# Minibinder mutations against a ferritin-like protein from Mycobacterium florentinum

A tryptophan in a helix near the N-terminus marked this site on the target, a ferritin-like domain-containing protein from Mycobacterium florentinum. Other aromatic residues lay nearby, with charged side chains around the edges.

Target sequence: MHVLDRYRSIEGWNAEYLARWIDVTSDPGLRGGLRTILRREQAHAAELESRLSELGGAQDAKISDGQREQSFEFYGSPDVRDLDKLASLVNIFREPEKLLGFVHGAVAGDHDDEQTRELLRTIIDDEMATIKWVRTAYEQRADGQANDG

Starting 66-residue minibinder: MTKEEKAKRFEELADEAYDALDKGKDGIEEVEEIVEEMEELAEDIDDFQANYFLSIVIIALEFIKR

Predicted complex (target, then binder):
């Protein structure tokens, strides 16, 4: 249950910095994709919150104020290029199969709580799709930036 | 160690963490040792990106240990 609470807090924080990025980007294709991702992150946070309540789990995990503020200053700044914001996420998730591979072991082996297992599988599938989209968005814009230089 | 040197060490550990997590249950002890060092470095680096990556590694570790 502590791990679900930690995951919930991260999903909520993701939605927060994405909303700020959406507000400042001047790129309509990027804004559209970010809105889709934002809605997914909000849904994931709500589903994890609901599941924690069903299991009697606490919702105590927090992203520190300092970490949140730093992320908002970065993703919410009109002075940081969209390319640099995308690069940050690509670097964090540069080998997503290795980083999120726990879906093969822990999720598959948790026979006591099939509902949580299915929720995590859905969230991980969505995360893999999100990372693929972000990487594609980065690559497309990095190629264009090189041609403008 | 300077802040820049700590950040470089953190990235080296991140590469090791990717490989250790890929081992699943066989990598648990290795990931635990990596996380311990990354936590110490992250406090001094004070960078949200490092903390984000570290949080995901901790989540993955906790699920693998279940």
């Amino acid at each position: 249950m502590h791990v679900l609470d930690r995951y919930r807090s991260i999903e909520g924080w993701n939605a927060e910095y994405l909303a700020r990025w959406i507000d400042v980007t001047s790129d309509p294709g990027l804004r559209g994709g970010l809105r889709t991702i934002l809605r997914r992150e909000q849904a994931h946070a709500a589903e994890l919150e609901s599941r924690l309540s069903e299991l009697g789990g606490a919702q105590d995990a927090k992203i520190s104020d300092g970490q949140r503020e730093q992320s908002f200053e970065f993703y919410g700044s009109p002075d940081v290029r969209d390319l640099d914001k995308l690069a940050s996420l690509v670097n964090i998730f540069r080998e997503p199969e290795k980083l999120l591979g726990f879906v093969h072991g822990a999720v598959a082996g948790d026979h006591d709580d099939e509902q949580t297992r299915e929720l995590l599988r859905t969230i991980i599938d969505d995360e893999m799709a999100t990372i693929k989209w972000v990487r594609t968005a980065y690559e497309q814009r990095a190629d264009g930036q090189a041609n403008d230089g | 160690m300077t802040k820049e040197e700590k950040a470089k060490r953190f990235e080296e550990l991140a590469d090791e963490a990717y490989d250790a997590l890929d081992k699943g249950k066989d990598g648990i002890e290795e990931v635990e040792e990596i996380v311990e060092e990354m936590e110490e470095l992250a406090e001094d680096i004070d960078d949200f990106q490092a903390n984000y990556f570290l949080s995901i590694v901790i989540i993955a570790l906790e699920f693998i240990k279940r």

The binder's third helix lay along the site, placing F48 and Y52 against that tryptophan, target W13, while its first helix met the target from I92 to L99. All structures and binding effects were computed and would need experimental confirmation. Each round mutated the working design, the best so far, and only improvements were kept.

## Round 1: F48M/Q49D

Here F48M/Q49D sharply lowered predicted binding. Early in the binder's third helix, F48 had nestled among target W13, Q67, Q70, S71, F74 and Y75, while Q49 hydrogen-bonded to target S88. The variant could not be placed reliably, perhaps because methionine lacked the flat ring suited to that pocket.

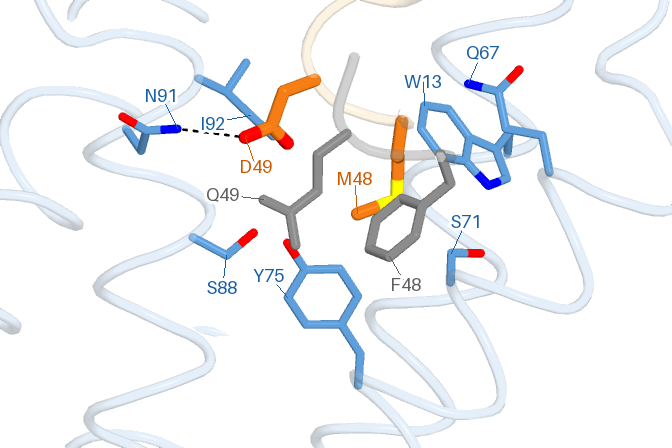
F48M/Q49D near target W13, Y75 and S88, with old side chains gray, new ones orange and target residues blue. Only one of the repeated predictions is pictured each time, with dashes for its possible hydrogen bonds; the text follows the consensus of the predictions, so the two can differ.

## Round 2: D19E/R66D

D19E/R66D badly hurt modelled binding and left the placement uncertain. Binder D19, in the first helix, had formed a salt bridge with target K98, and the terminal R66 another with target D110. Glutamate preserved the first charge, but aspartate reversed the second, possibly causing repulsion.

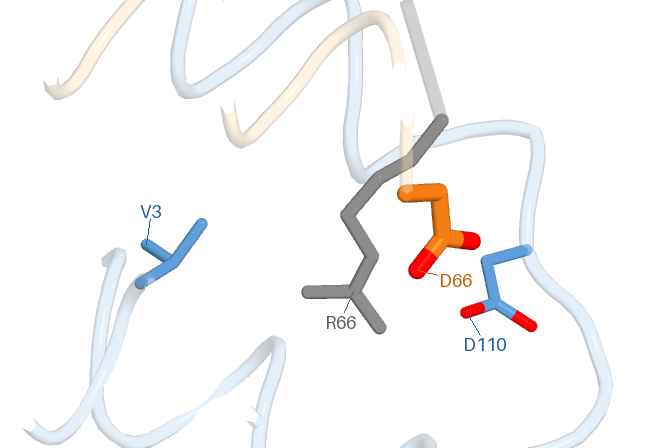
R66D beside target V3 and D110.

## Round 3: D15Q/E62D

The computed verdict on D15Q/E62D was a loss. Neutral glutamine in the first helix gave up the salt bridge to target R94, whereas the shorter D62 still reached target V3 and R6. Binder D19 and D22 also lost target K98, suggesting that the first helix had loosened its hold.

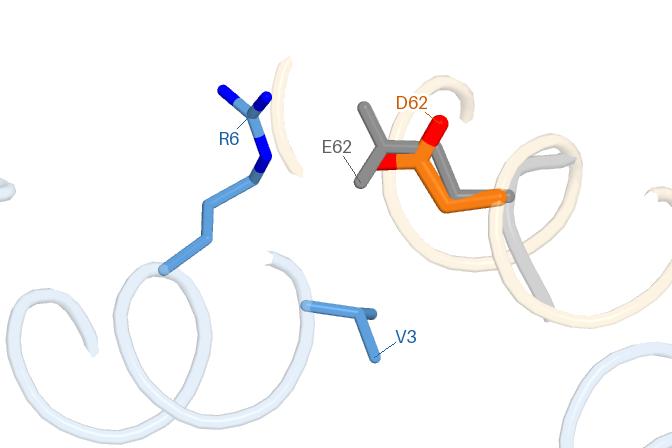
E62D beside target V3 and R6.

## Round 4: F48H/Q49M

The F48H/Q49M variant was predicted to bind far more weakly than the working design, and no dependable complex emerged. Histidine offered a smaller, more polar ring to the pocket at target W13, and methionine could not reproduce the hydrogen bond to target S88. Either might have contributed.

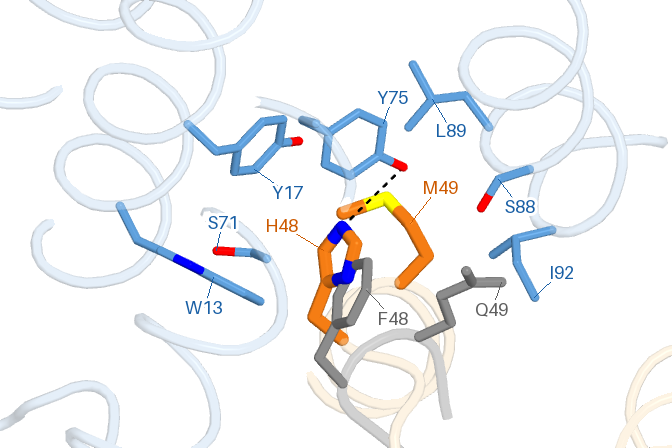
F48H/Q49M near target W13, Y75, S88 and I92.

## Round 5: F63T/R66E

For F63T/R66E, the binding prediction was unfavorable. Near the binder's C-terminus, F63 had rested against target V3, F102 and L120, but the small threonine reached only V103. E66 lost the salt bridge to target D110 and merely grazed M1 and V3.

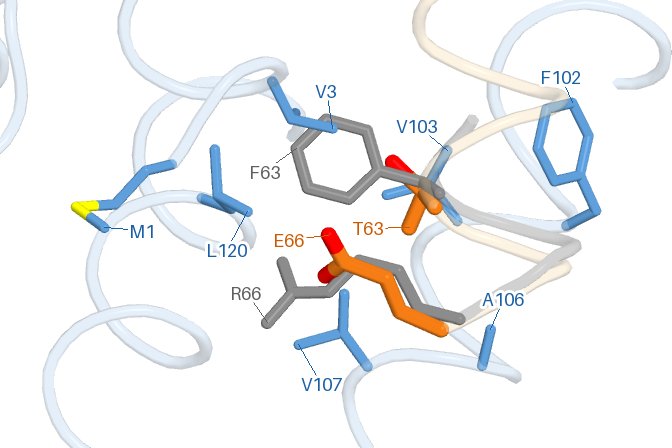
F63T/R66E near target V3, F102, V103 and L120.

## Round 6: D19T/F48M

Introduced into the working design, D19T/F48M produced a large predicted loss, with no trustworthy arrangement. Threonine removed the charge that had paired with target K98, and methionine removed the ring beside target W13. Their effects could not be separated.

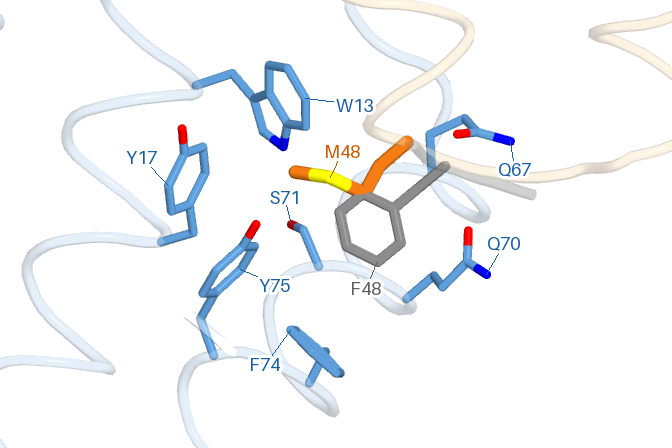
F48M among target W13, Q70, F74 and Y75.

## Round 7: I56P/R66Q

Here I56P/R66Q cut expected binding steeply, leaving the binder's position unresolved. Binder I56 had touched target L99 from the middle of the third helix, where proline would probably disrupt backbone hydrogen bonding. Glutamine also removed the charge facing target D110.

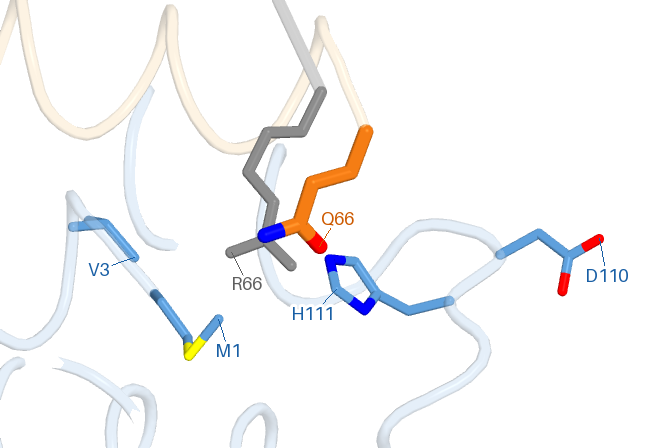
R66Q near target D110 and H111.

## Round 8: Y18K/I58L

Y18K/I58L did great harm to predicted binding, and the model settled on no pose. From the first helix, binder Y18 had hydrogen-bonded to the backbone of target I92 and R94 and lain against R94, E95, K98 and L99. Lysine brought a positive charge to those basic neighbors, a likelier problem than the conservative change at 58, beside target R6.

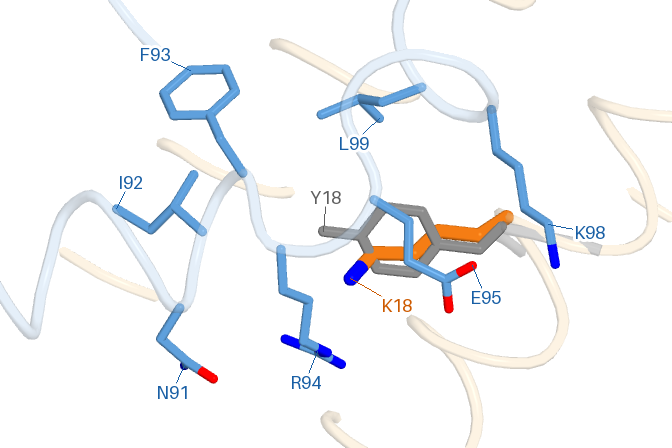
Y18K laid onto the earlier pose, near target I92, R94, K98 and L99.

## Round 9: L21Y/F63M

The computed verdict on L21Y/F63M was a gain. In the first helix, Y21 kept leucine's contact with target L99 and extended to F102. Flexible M63 traded target F102 and L120 for Y7, V103 and V107 while retaining V3. Binder Y52 also gained a hydrogen bond to target Y17. The pair may have shared this hydrophobic surface better, and both entered the working design.

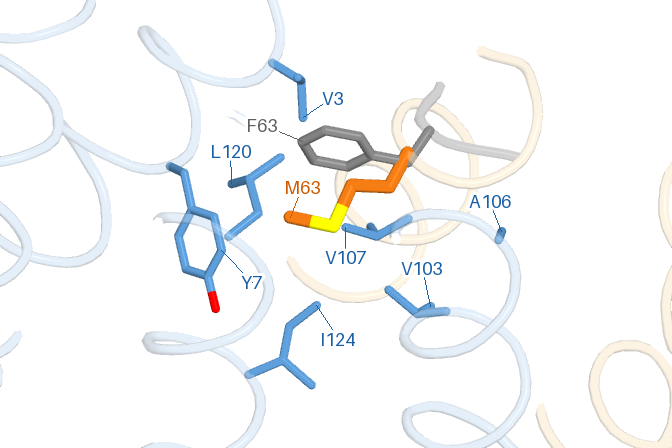
F63M among target V3, Y7, V103 and V107.

## Round 10: Q49R/R66Q

The Q49R/R66Q variant was predicted to bind more strongly than the working design. R49 exchanged a hydrogen bond to target S88 for contact with I92. Binder R66 had by then only brushed target D110, and Q66 similarly brushed H111. These contacts did not explain the gain. Both mutations were kept.

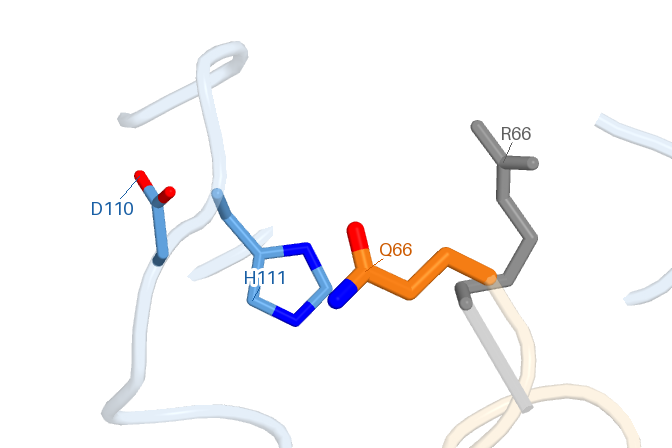
R66Q at the edge of the site, by target D110 and H111.

## Round 11: E11Y/Y18V

For E11Y/Y18V, the binding prediction was very unfavorable. Tyrosine at 11 lost the salt bridge and backbone hydrogen bond with target R94. Valine still touched target E95 and K98 but lost R94, L99 and the hydrogen bond to I92. Together they appeared to strip the first helix of important polar anchors.

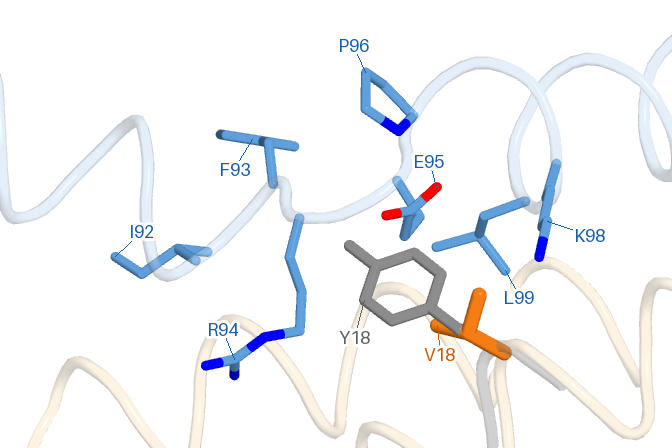
Y18V beside target I92, R94, E95 and K98.

## Round 12: D22E/F48M

Introduced into the working design, D22E/F48M produced a large computed loss. The pose shifted, and E22, in the first helix, let go of target K98. M48 retained target W13 and Y75 and reached Y17 and I92, but left Q67, Q70, S71 and F74, suggesting a poorer fit than the ring's.

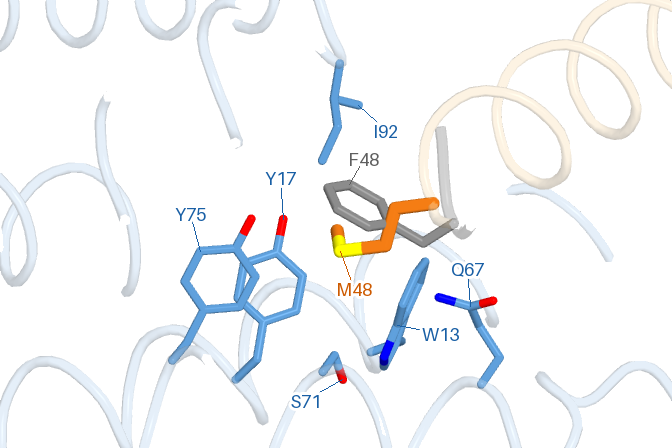
F48M near target W13, Y17, Y75 and I92, with the old binder laid onto the new pose.

## Round 13: F48L/S55N

Here F48L/S55N greatly reduced predicted binding, and no credible complex formed. Leucine was hydrophobic but lacked an aromatic face for target W13, F74 and Y75. Further along the third helix, asparagine replaced a serine touching target I10.

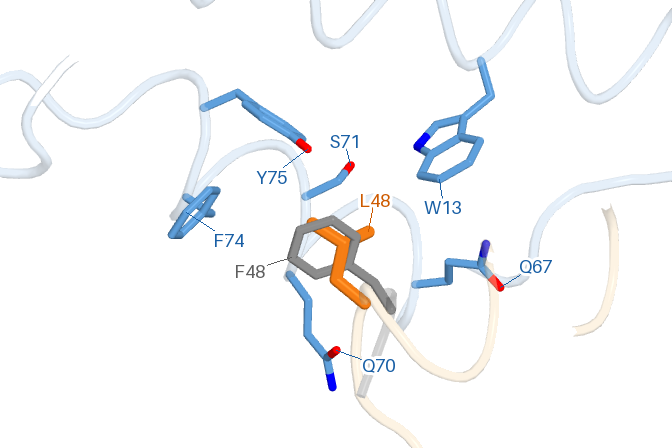
F48L laid onto the earlier pose, among target W13, F74 and Y75.

## Round 14: G24W/Q66E

G24W/Q66E severely hurt modelled binding, leaving the placement in doubt. The binder's loop glycine had just skimmed target F102, and tryptophan may have crowded it or strained the turn. Glutamate also put a negative charge near target D110.

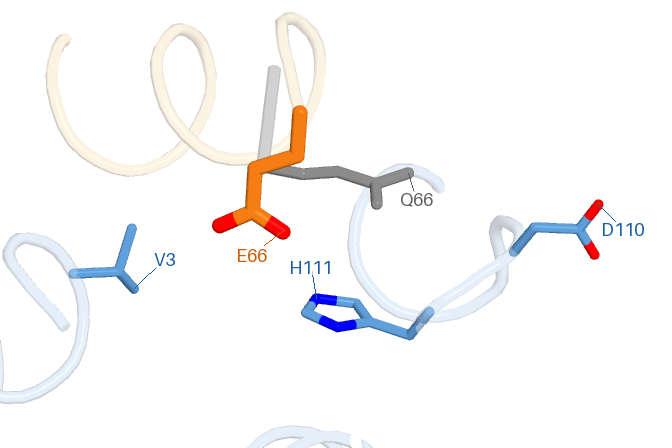
Q66E near target V3, D110 and H111.

## Round 15: D22Q/Y52K

The computed verdict on D22Q/Y52K was a heavy loss. Binder Y52 had lain against target W13, Y17, I92 and F93, hydrogen-bonding to N14 and Y17. In a shifted pose, lysine instead formed salt bridges with target E11, E41 and E127, which apparently could not compensate. Q22 lost target K98.

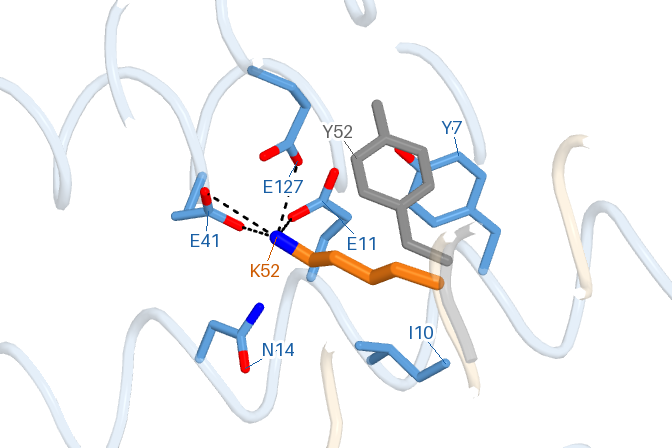
Y52K near target I10, E11, E41 and E127, with the old binder laid onto the new pose.

## Round 16: D22Y/M63Y

The D22Y/M63Y variant was predicted to bind far more weakly than the working design. Y22 still touched target K98, though without a negative charge. Y63 left target Y7 and V103, kept V107, and met V3, A106 and L120. Binder Y52 lost its hydrogen bond to target Y17. These changes did not clearly explain so large a drop.

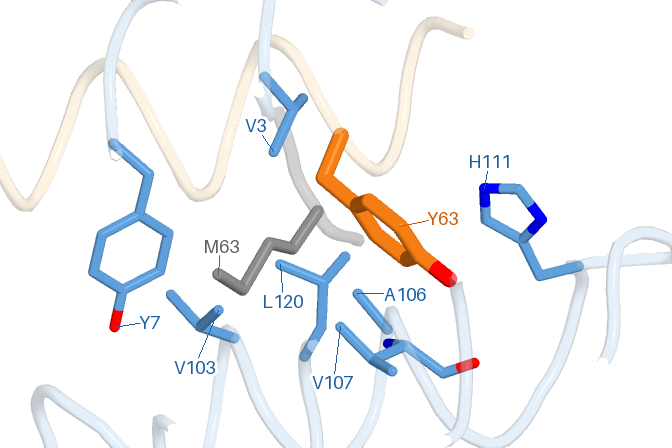
M63Y among target V3, A106, V107 and L120.

## Round 17: S55Q/I59V

For S55Q/I59V, the binding prediction was favorable. Midway along the third helix, the longer Q55 kept target I10, reached target I63 and hydrogen-bonded to target R6. The smaller V59 preserved isoleucine's contacts with target R6, Y7 and I10. Glutamine's reach was a plausible cause, though untested alone, and both mutations were kept.

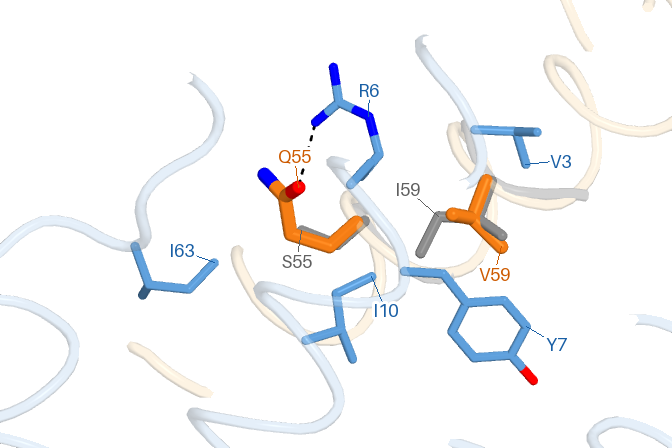
S55Q/I59V beside target R6, Y7, I10 and I63.

## The final design

The best design carried L21Y/Q49R/S55Q/I59V/F63M/R66Q. It was predicted to bind far better than the start, with a confidently modelled interface.

Final sequence: MTKEEKAKRFEELADEAYDAYDKGKDGIEEVEEIVEEMEELAEDIDDFRANYFLQIVIVALEMIKQ

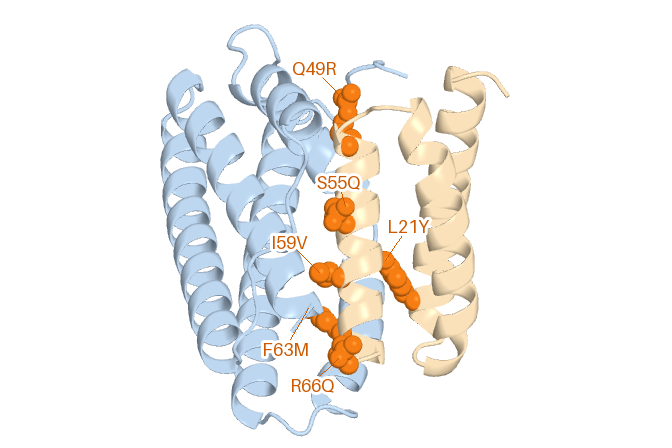
The final complex, with the target pale blue, the binder pale orange and side chains differing from the start as orange spheres.

## What this target wants

Because mutations came in pairs, individual preferences remained inferences. The predictions favored an aromatic core: binder F48 among target W13, F74 and Y75, binder Y52 against target N14, Y17 and F93, and binder Y18 along the target's I92 to K98 stretch. Every variant replacing one of these rings fared much worse.

Around that core, they favored acidic residues at binder 11, 15 and 19 facing target R94 and K98, with aspartate retained at 22. Tyrosine at binder 21 covered target L99 and F102, and flexible methionine at 63 suited the patch by target V3, Y7 and V103. Glutamine at binder 55 and an acid at 62 supplied partners for target R6, with compact valine at 59 between them.

The predictions argued against proline within the third helix, bulk at the binder's loop glycine 24, and a negative charge at binder 66 near target D110.